# Designing a minibinder for a bacterial anti-sigma factor antagonist

Target sequence: MTNYQSRLRIKKVDDVTRVEFIDRNILDEGNIQAIGEEITDLIDQETVPKLLISFANVDHLSSSALGTLITISRRVKNRGGELRLSDIDPQIYDVFVITRLNKIFDIHETSEDAIKSFQA

Starting minibinder: DDEDEREKFIFKILREALKRIAKNLKEDPDDEDFKEIFFDLLEDLFELARNFNEEEREEFRELLRKLYQ

All structures and binding effects here are model predictions, and experiments might show otherwise.

## Lys35→Gln

Problem: What does Lys35→Gln do in the binder's second helix?

Solution: Predicted binding is essentially unchanged. Neither side chain makes steady contact with the target, which probably explains the tolerance. The starting design remains the current lead.

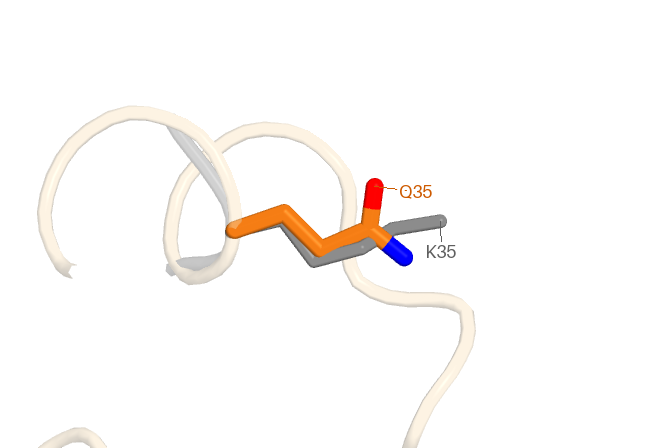
Lys35→Gln, with the old side chain gray and the new orange; target residues, blue elsewhere, are too distant to appear. Throughout, dashed lines are the polar contacts of just the one model drawn; the text goes by what most predictions agree on, which may be fewer bonds.

## Asp28→Gln

Problem: How does Asp28→Gln fare in the binder's first connecting loop?

Solution: The calculation finds little difference, so the lead stays. Aspartate forms a salt bridge with target Arg74. Neutral glutamine instead rests against that arginine and hydrogen-bonds to target Asn78, perhaps an even trade.

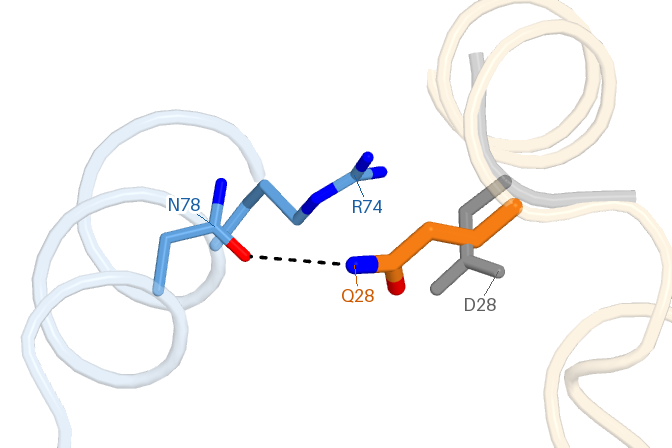
Asp28→Gln beside target Arg74 and Asn78.

## Arg20→Lys + Asp44→Gln

Problem: What follows from Arg20→Lys + Asp44→Gln, one in each of the first two helices?

Solution: This candidate is predicted to bind worse and is dropped. Lysine keeps contact with target Gly67 but loses arginine's hydrogen bonds to that residue's backbone and to target Thr71. Glutamine gives up a salt bridge with target Arg100. Packing on target Ile98 and Thr99 also thins, so the cost cannot be assigned to one change.

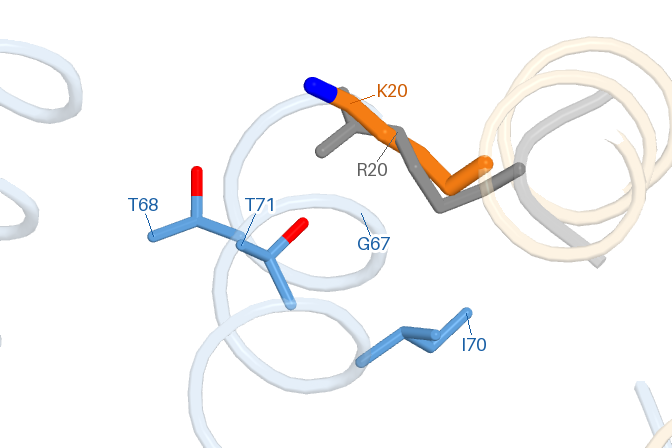
Arg20→Lys near target Gly67, Ile70 and Thr71.

## Lys12→Tyr + Phe34→Gln

Problem: How does the binder respond to Lys12→Tyr + Phe34→Gln?

Solution: The pair is strongly disfavored by the calculation, and no reliable complex emerges. In the lead, which stays, Lys12 only grazes target Ser63, while Phe34 lies against target Ile70, Arg74 and Ile104. Losing that hydrophobic ring is a plausible cause, though it is not tested alone.

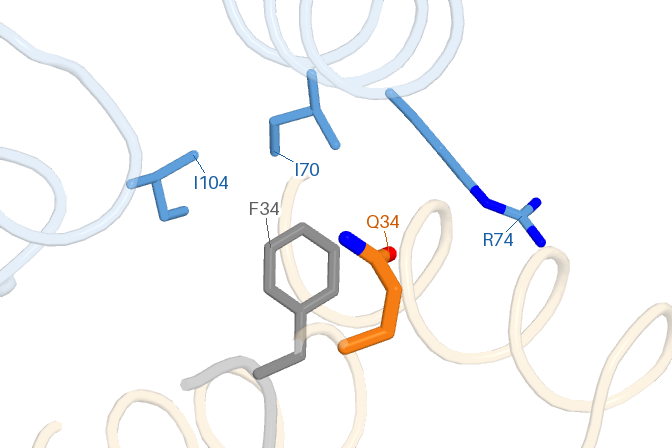
Phe34→Gln with target Ile70, Arg74 and Ile104.

## Asp28→Thr + Ile37→Leu

Problem: Does Asp28→Thr + Ile37→Leu help or hurt?

Solution: It is computed to be unfavorable and is discarded. Threonine replaces the salt bridge to target Arg74 with a hydrogen bond. Leucine still touches target Arg100 and Ile104, but binder Phe34 loses contact with Ile104. Since Gln28 tolerates losing the same bridge, leucine's shape may be the trouble.

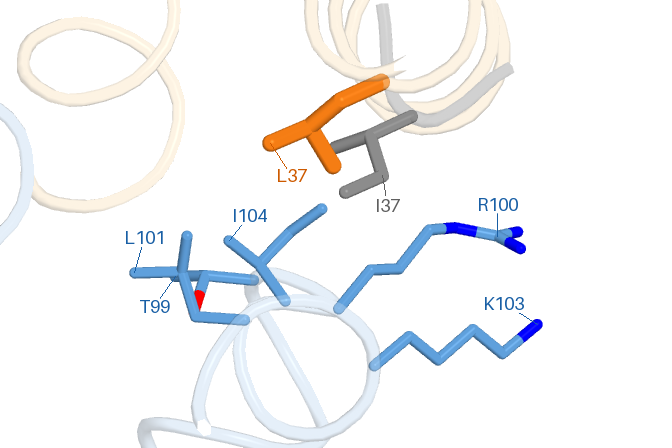
Ile37→Leu near target Arg100 and Ile104.

## Ile37→Trp + Leu41→Tyr

Problem: What happens when Ile37→Trp + Leu41→Tyr puts two rings on the second helix?

Solution: Predicted binding worsens, and the lead stands. Tryptophan keeps target Ile104 but loses target Arg100. Tyrosine trades packing on target Thr99 for a hydrogen bond to its backbone and contact with Arg100. The first helix loses contacts with target Ile98 and Thr99, suggesting that the bulk shifts the binder.

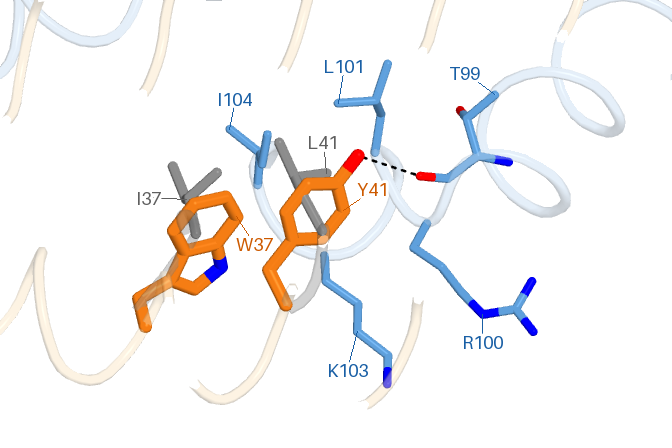
Ile37→Trp + Leu41→Tyr near target Thr99, Arg100 and Ile104, with the old binder overlaid on the new pose.

## Phe9→Val

Problem: What is the effect of Phe9→Val, early in the first helix?

Solution: The calculation is roughly neutral, so phenylalanine stays. Valine no longer reaches target Val95, and binder Ile13 loses some packing too. The contacts do not explain why this costs so little.

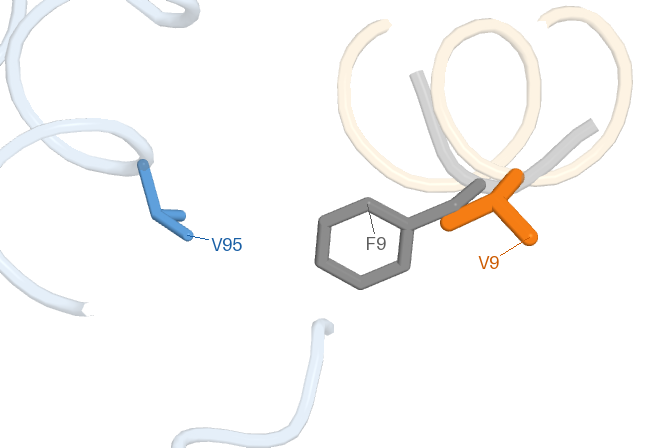
Phe9→Val beside target Val95.

## Arg20→Gly

Problem: What does removing a first-helix side chain with Arg20→Gly do?

Solution: The candidate is predicted to bind better and becomes the current lead. Arginine's hydrogen bonds to target Gly67 and Thr71 vanish. Glycine just brushes target Ile70, against which binder Ile21 now packs. Removing a long, charged side chain may let the helix settle more comfortably. The Ile21 contact alone is no guarantee, since the disfavored Lys20 candidate also gains it.

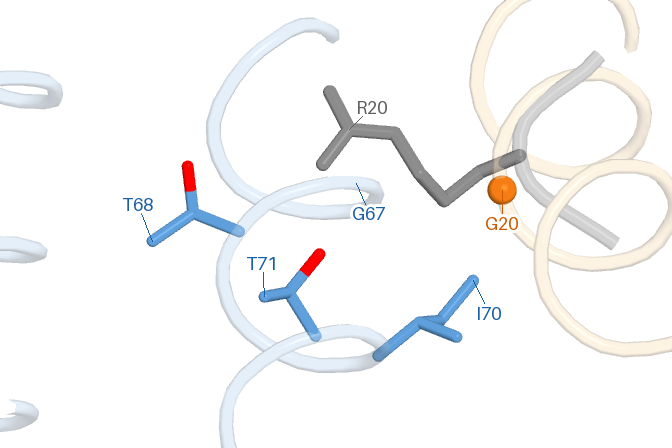
Arg20→Gly near target Gly67, Ile70 and Thr71.

## Glu16→Leu

Problem: How does Glu16→Leu fare one helical turn away?

Solution: It is computed to be highly unfavorable, so glutamate stays. Both side chains touch target Ser63, and binder Ile13 loses target Val95. These small changes hardly explain the large penalty, though leucine may suit a polar serine neighbor poorly.

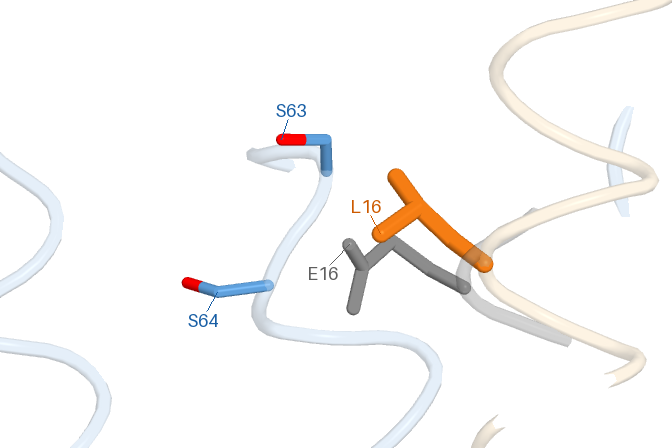
Glu16→Leu beside target Ser63 and Ser64.

## Asn24→Ser + Ile37→Val

Problem: What comes of shortening two side chains with Asn24→Ser + Ile37→Val?

Solution: The calculation favors the pair, and both are carried forward. Serine preserves the hydrogen bond to target Arg74, while valine keeps target Arg100 and Ile104 and adds Lys103. Elsewhere, binder Ile21 reaches target Leu101, binder Glu27 hydrogen-bonds to target Asn78, and binder Asp40 pairs with target Arg100. Smaller residues may allow a closer fit, but their contributions cannot be separated.

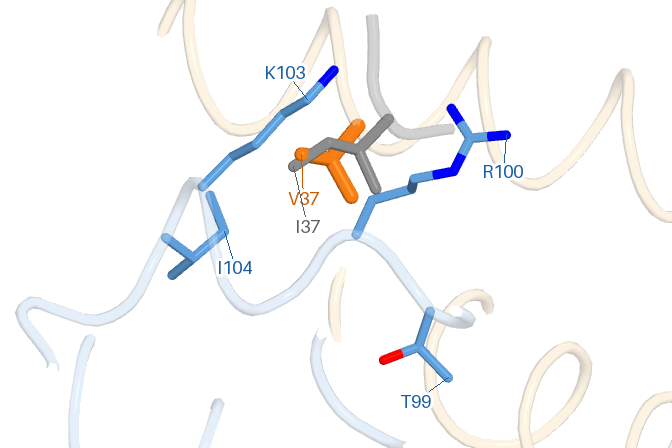
Ile37→Val near target Arg100, Lys103 and Ile104.

## Phe9→Ile + Ile21→Asp + Asp40→Trp

Problem: What is the result of Phe9→Ile + Ile21→Asp + Asp40→Trp?

Solution: Predicted binding is much worse, with no trustworthy pose, and the lead is kept. Position 9 tolerated valine earlier, so the other substitutions are likelier causes. Asp21 puts charge where isoleucine meets the hydrophobic target residues Ile70 and Leu101, and Trp40 removes salt bridges to target Arg100 and Lys103.

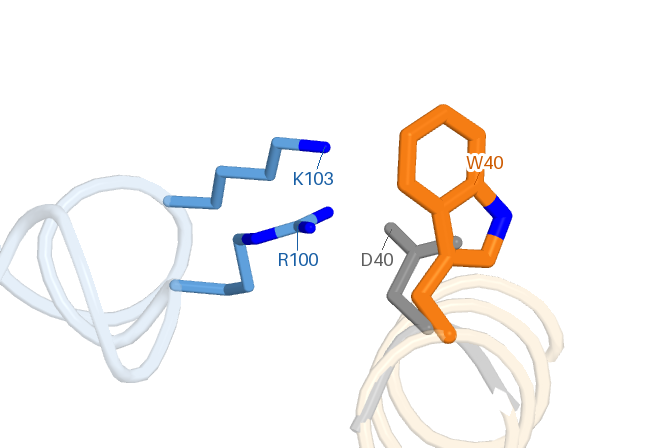
Asp40→Trp near target Arg100 and Lys103, with the variant overlaid on the earlier pose.

## Asp1→Ser + Ile13→Tyr + Leu14→Arg

Problem: How does Asp1→Ser + Ile13→Tyr + Leu14→Arg affect the binder?

Solution: The trio is computed to be favorable and gives the new lead. Position 1 has no steady target contact either way. Tyrosine retains target Leu66 and Val95, exchanges Ile98 and Thr99 for Ser62 and Ser63, and hydrogen-bonds to the target's Leu61 backbone. Arginine keeps target Thr99 and turns packing on Ile98 into a backbone hydrogen bond, while binder Phe9 now covers Ile98. Combining packing with polar anchors plausibly accounts for the shared gain.

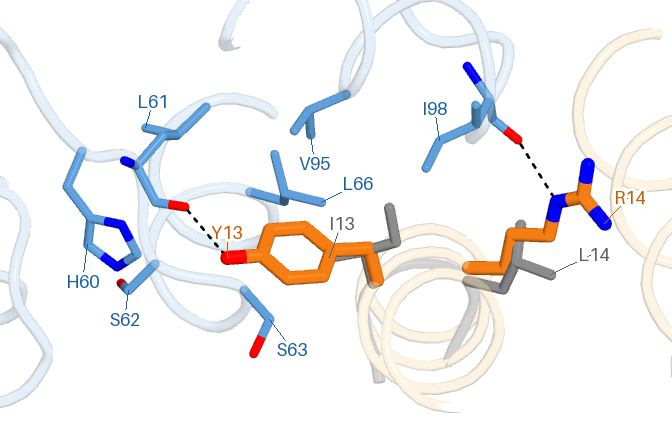
Ile13→Tyr + Leu14→Arg among target Leu61, Ser63, Leu66, Val95 and Ile98.

## Glu27→Val + Tyr68→Ala

Problem: What does Glu27→Val + Tyr68→Ala bring?

Solution: The calculation heavily disfavors it and finds no dependable pose, so neither substitution is kept. Valine cannot reproduce the hydrogen bond to target Asn78 that glutamate makes while leaning on target Arg74. Tyr68, in the third helix, has no steady target contact but might support the binder's own fold.

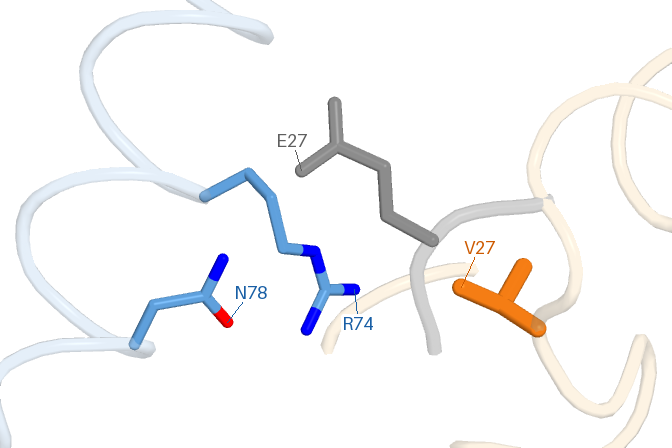
Glu27→Val near target Arg74 and Asn78, with the variant overlaid on the earlier pose.

## Tyr13→Leu + Ser24→Phe + Glu27→Asp

Problem: How does Tyr13→Leu + Ser24→Phe + Glu27→Asp compare with the lead?

Solution: It is predicted to bind worse and is set aside. Leucine loses the bond to the target's Leu61 backbone. Phenylalanine trades a hydrogen bond to target Arg74 for packing on Ile70, Arg74 and Lys77. Aspartate gains a salt bridge with Arg74 but loses target Asn78. The new contacts seemingly fail to repay these losses and binder Phe9's retreat from target Val95 and Ile98.

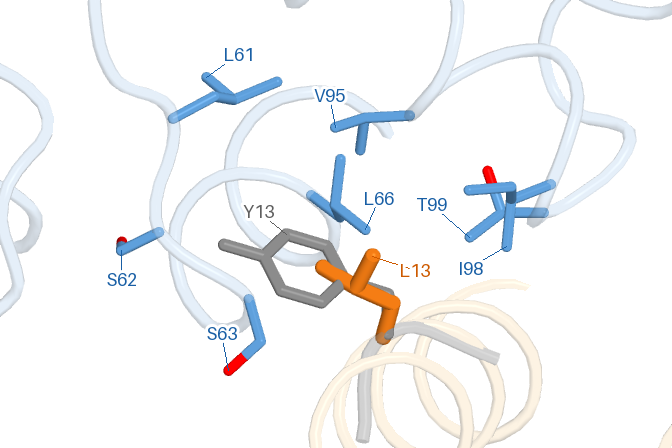
Tyr13→Leu near target Leu61, Ser63, Leu66 and Val95.

## Tyr13→Asp + Phe34→Thr + Leu41→Met

Problem: What happens with Tyr13→Asp + Phe34→Thr + Leu41→Met?

Solution: This is computed to be very unfavorable, with no credible complex, and the lead holds. Aspartate brings charge to the site beside target Leu66 and Val95, and threonine removes the ring resting on target Ile104. Either could be responsible, while methionine seems a milder replacement for the leucine on target Thr99.

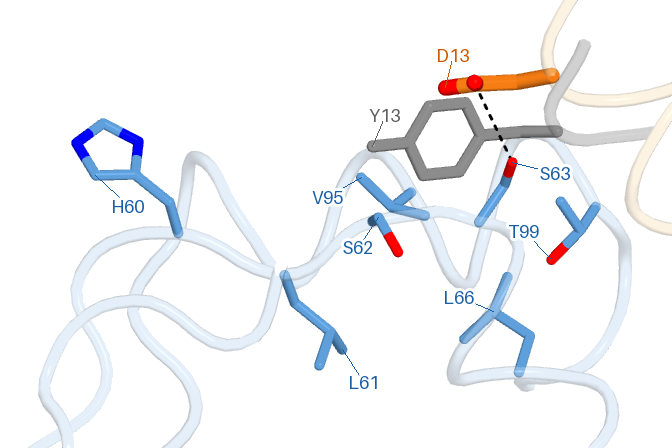
Tyr13→Asp near target Leu61, Leu66 and Val95.

## Lys19→Arg + Ile21→Val + Asp33→Val

Problem: What is the effect of Lys19→Arg + Ile21→Val + Asp33→Val?

Solution: Predicted binding barely moves, and the lead is retained. Position 19 makes no steady target contact, and position 33 only skims target Ile104, plus Lys103 as valine. Val21 loosens the packing on target Ile70 and Leu101 but stays hydrophobic, which may suffice.

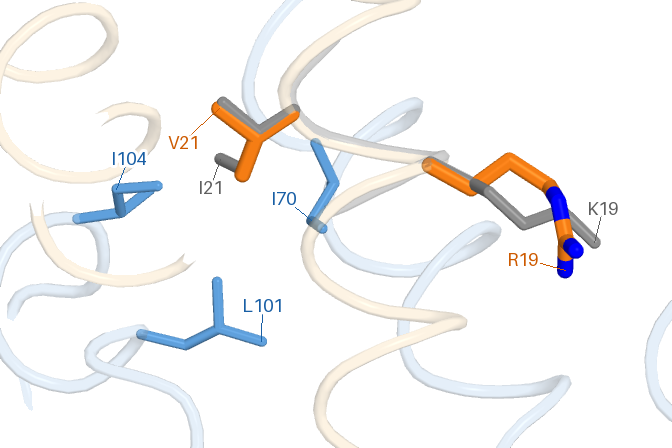
Lys19→Arg + Ile21→Val, with target Ile70, Leu101 and Ile104.

## What the predictions favor for this target

The best design carries Asp1→Ser + Ile13→Tyr + Leu14→Arg + Arg20→Gly + Asn24→Ser + Ile37→Val. It is predicted to bind far better than the start, with a confidently modelled interface.

Final sequence: SDEDEREKFIFKYRREALKGIAKSLKEDPDDEDFKEVFFDLLEDLFELARNFNEEEREEFRELLRKLYQ

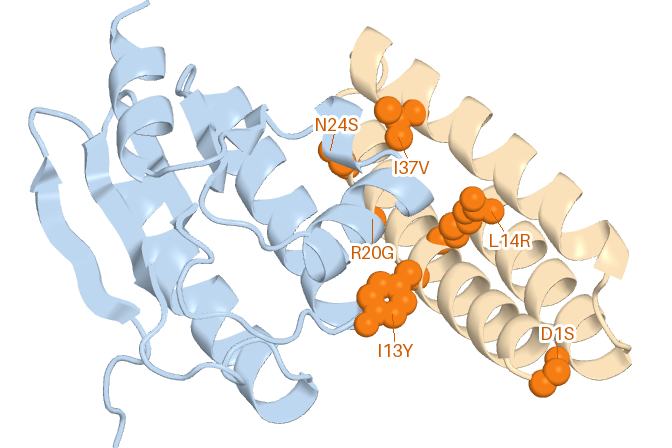
The final complex, with the target pale blue, the binder pale orange and the changed side chains as orange spheres.

The predictions favor hydrophobic binder residues at 21, 34, 37 and 41, covering target Ile70, Thr99, Leu101 and Ile104. Binder Tyr13 and Arg14 combine packing with hydrogen bonds to the target backbone at Leu61 and Ile98. Small side chains suit binder positions 20, 24 and 37.

Around this core, the calculation favors polar and acidic partners: binder Ser24, Glu27, Asp28 and Asp31 for target Arg74, Lys77 and Asn78, and binder Asp40 and Asp44 for target Arg100.

The clearest substitution to avoid is Glu16→Leu. Charge at binder positions 13 or 21, polar replacements for Phe34, and large rings at 37, 40 or 41 also appear in disfavored candidates, although always alongside other changes.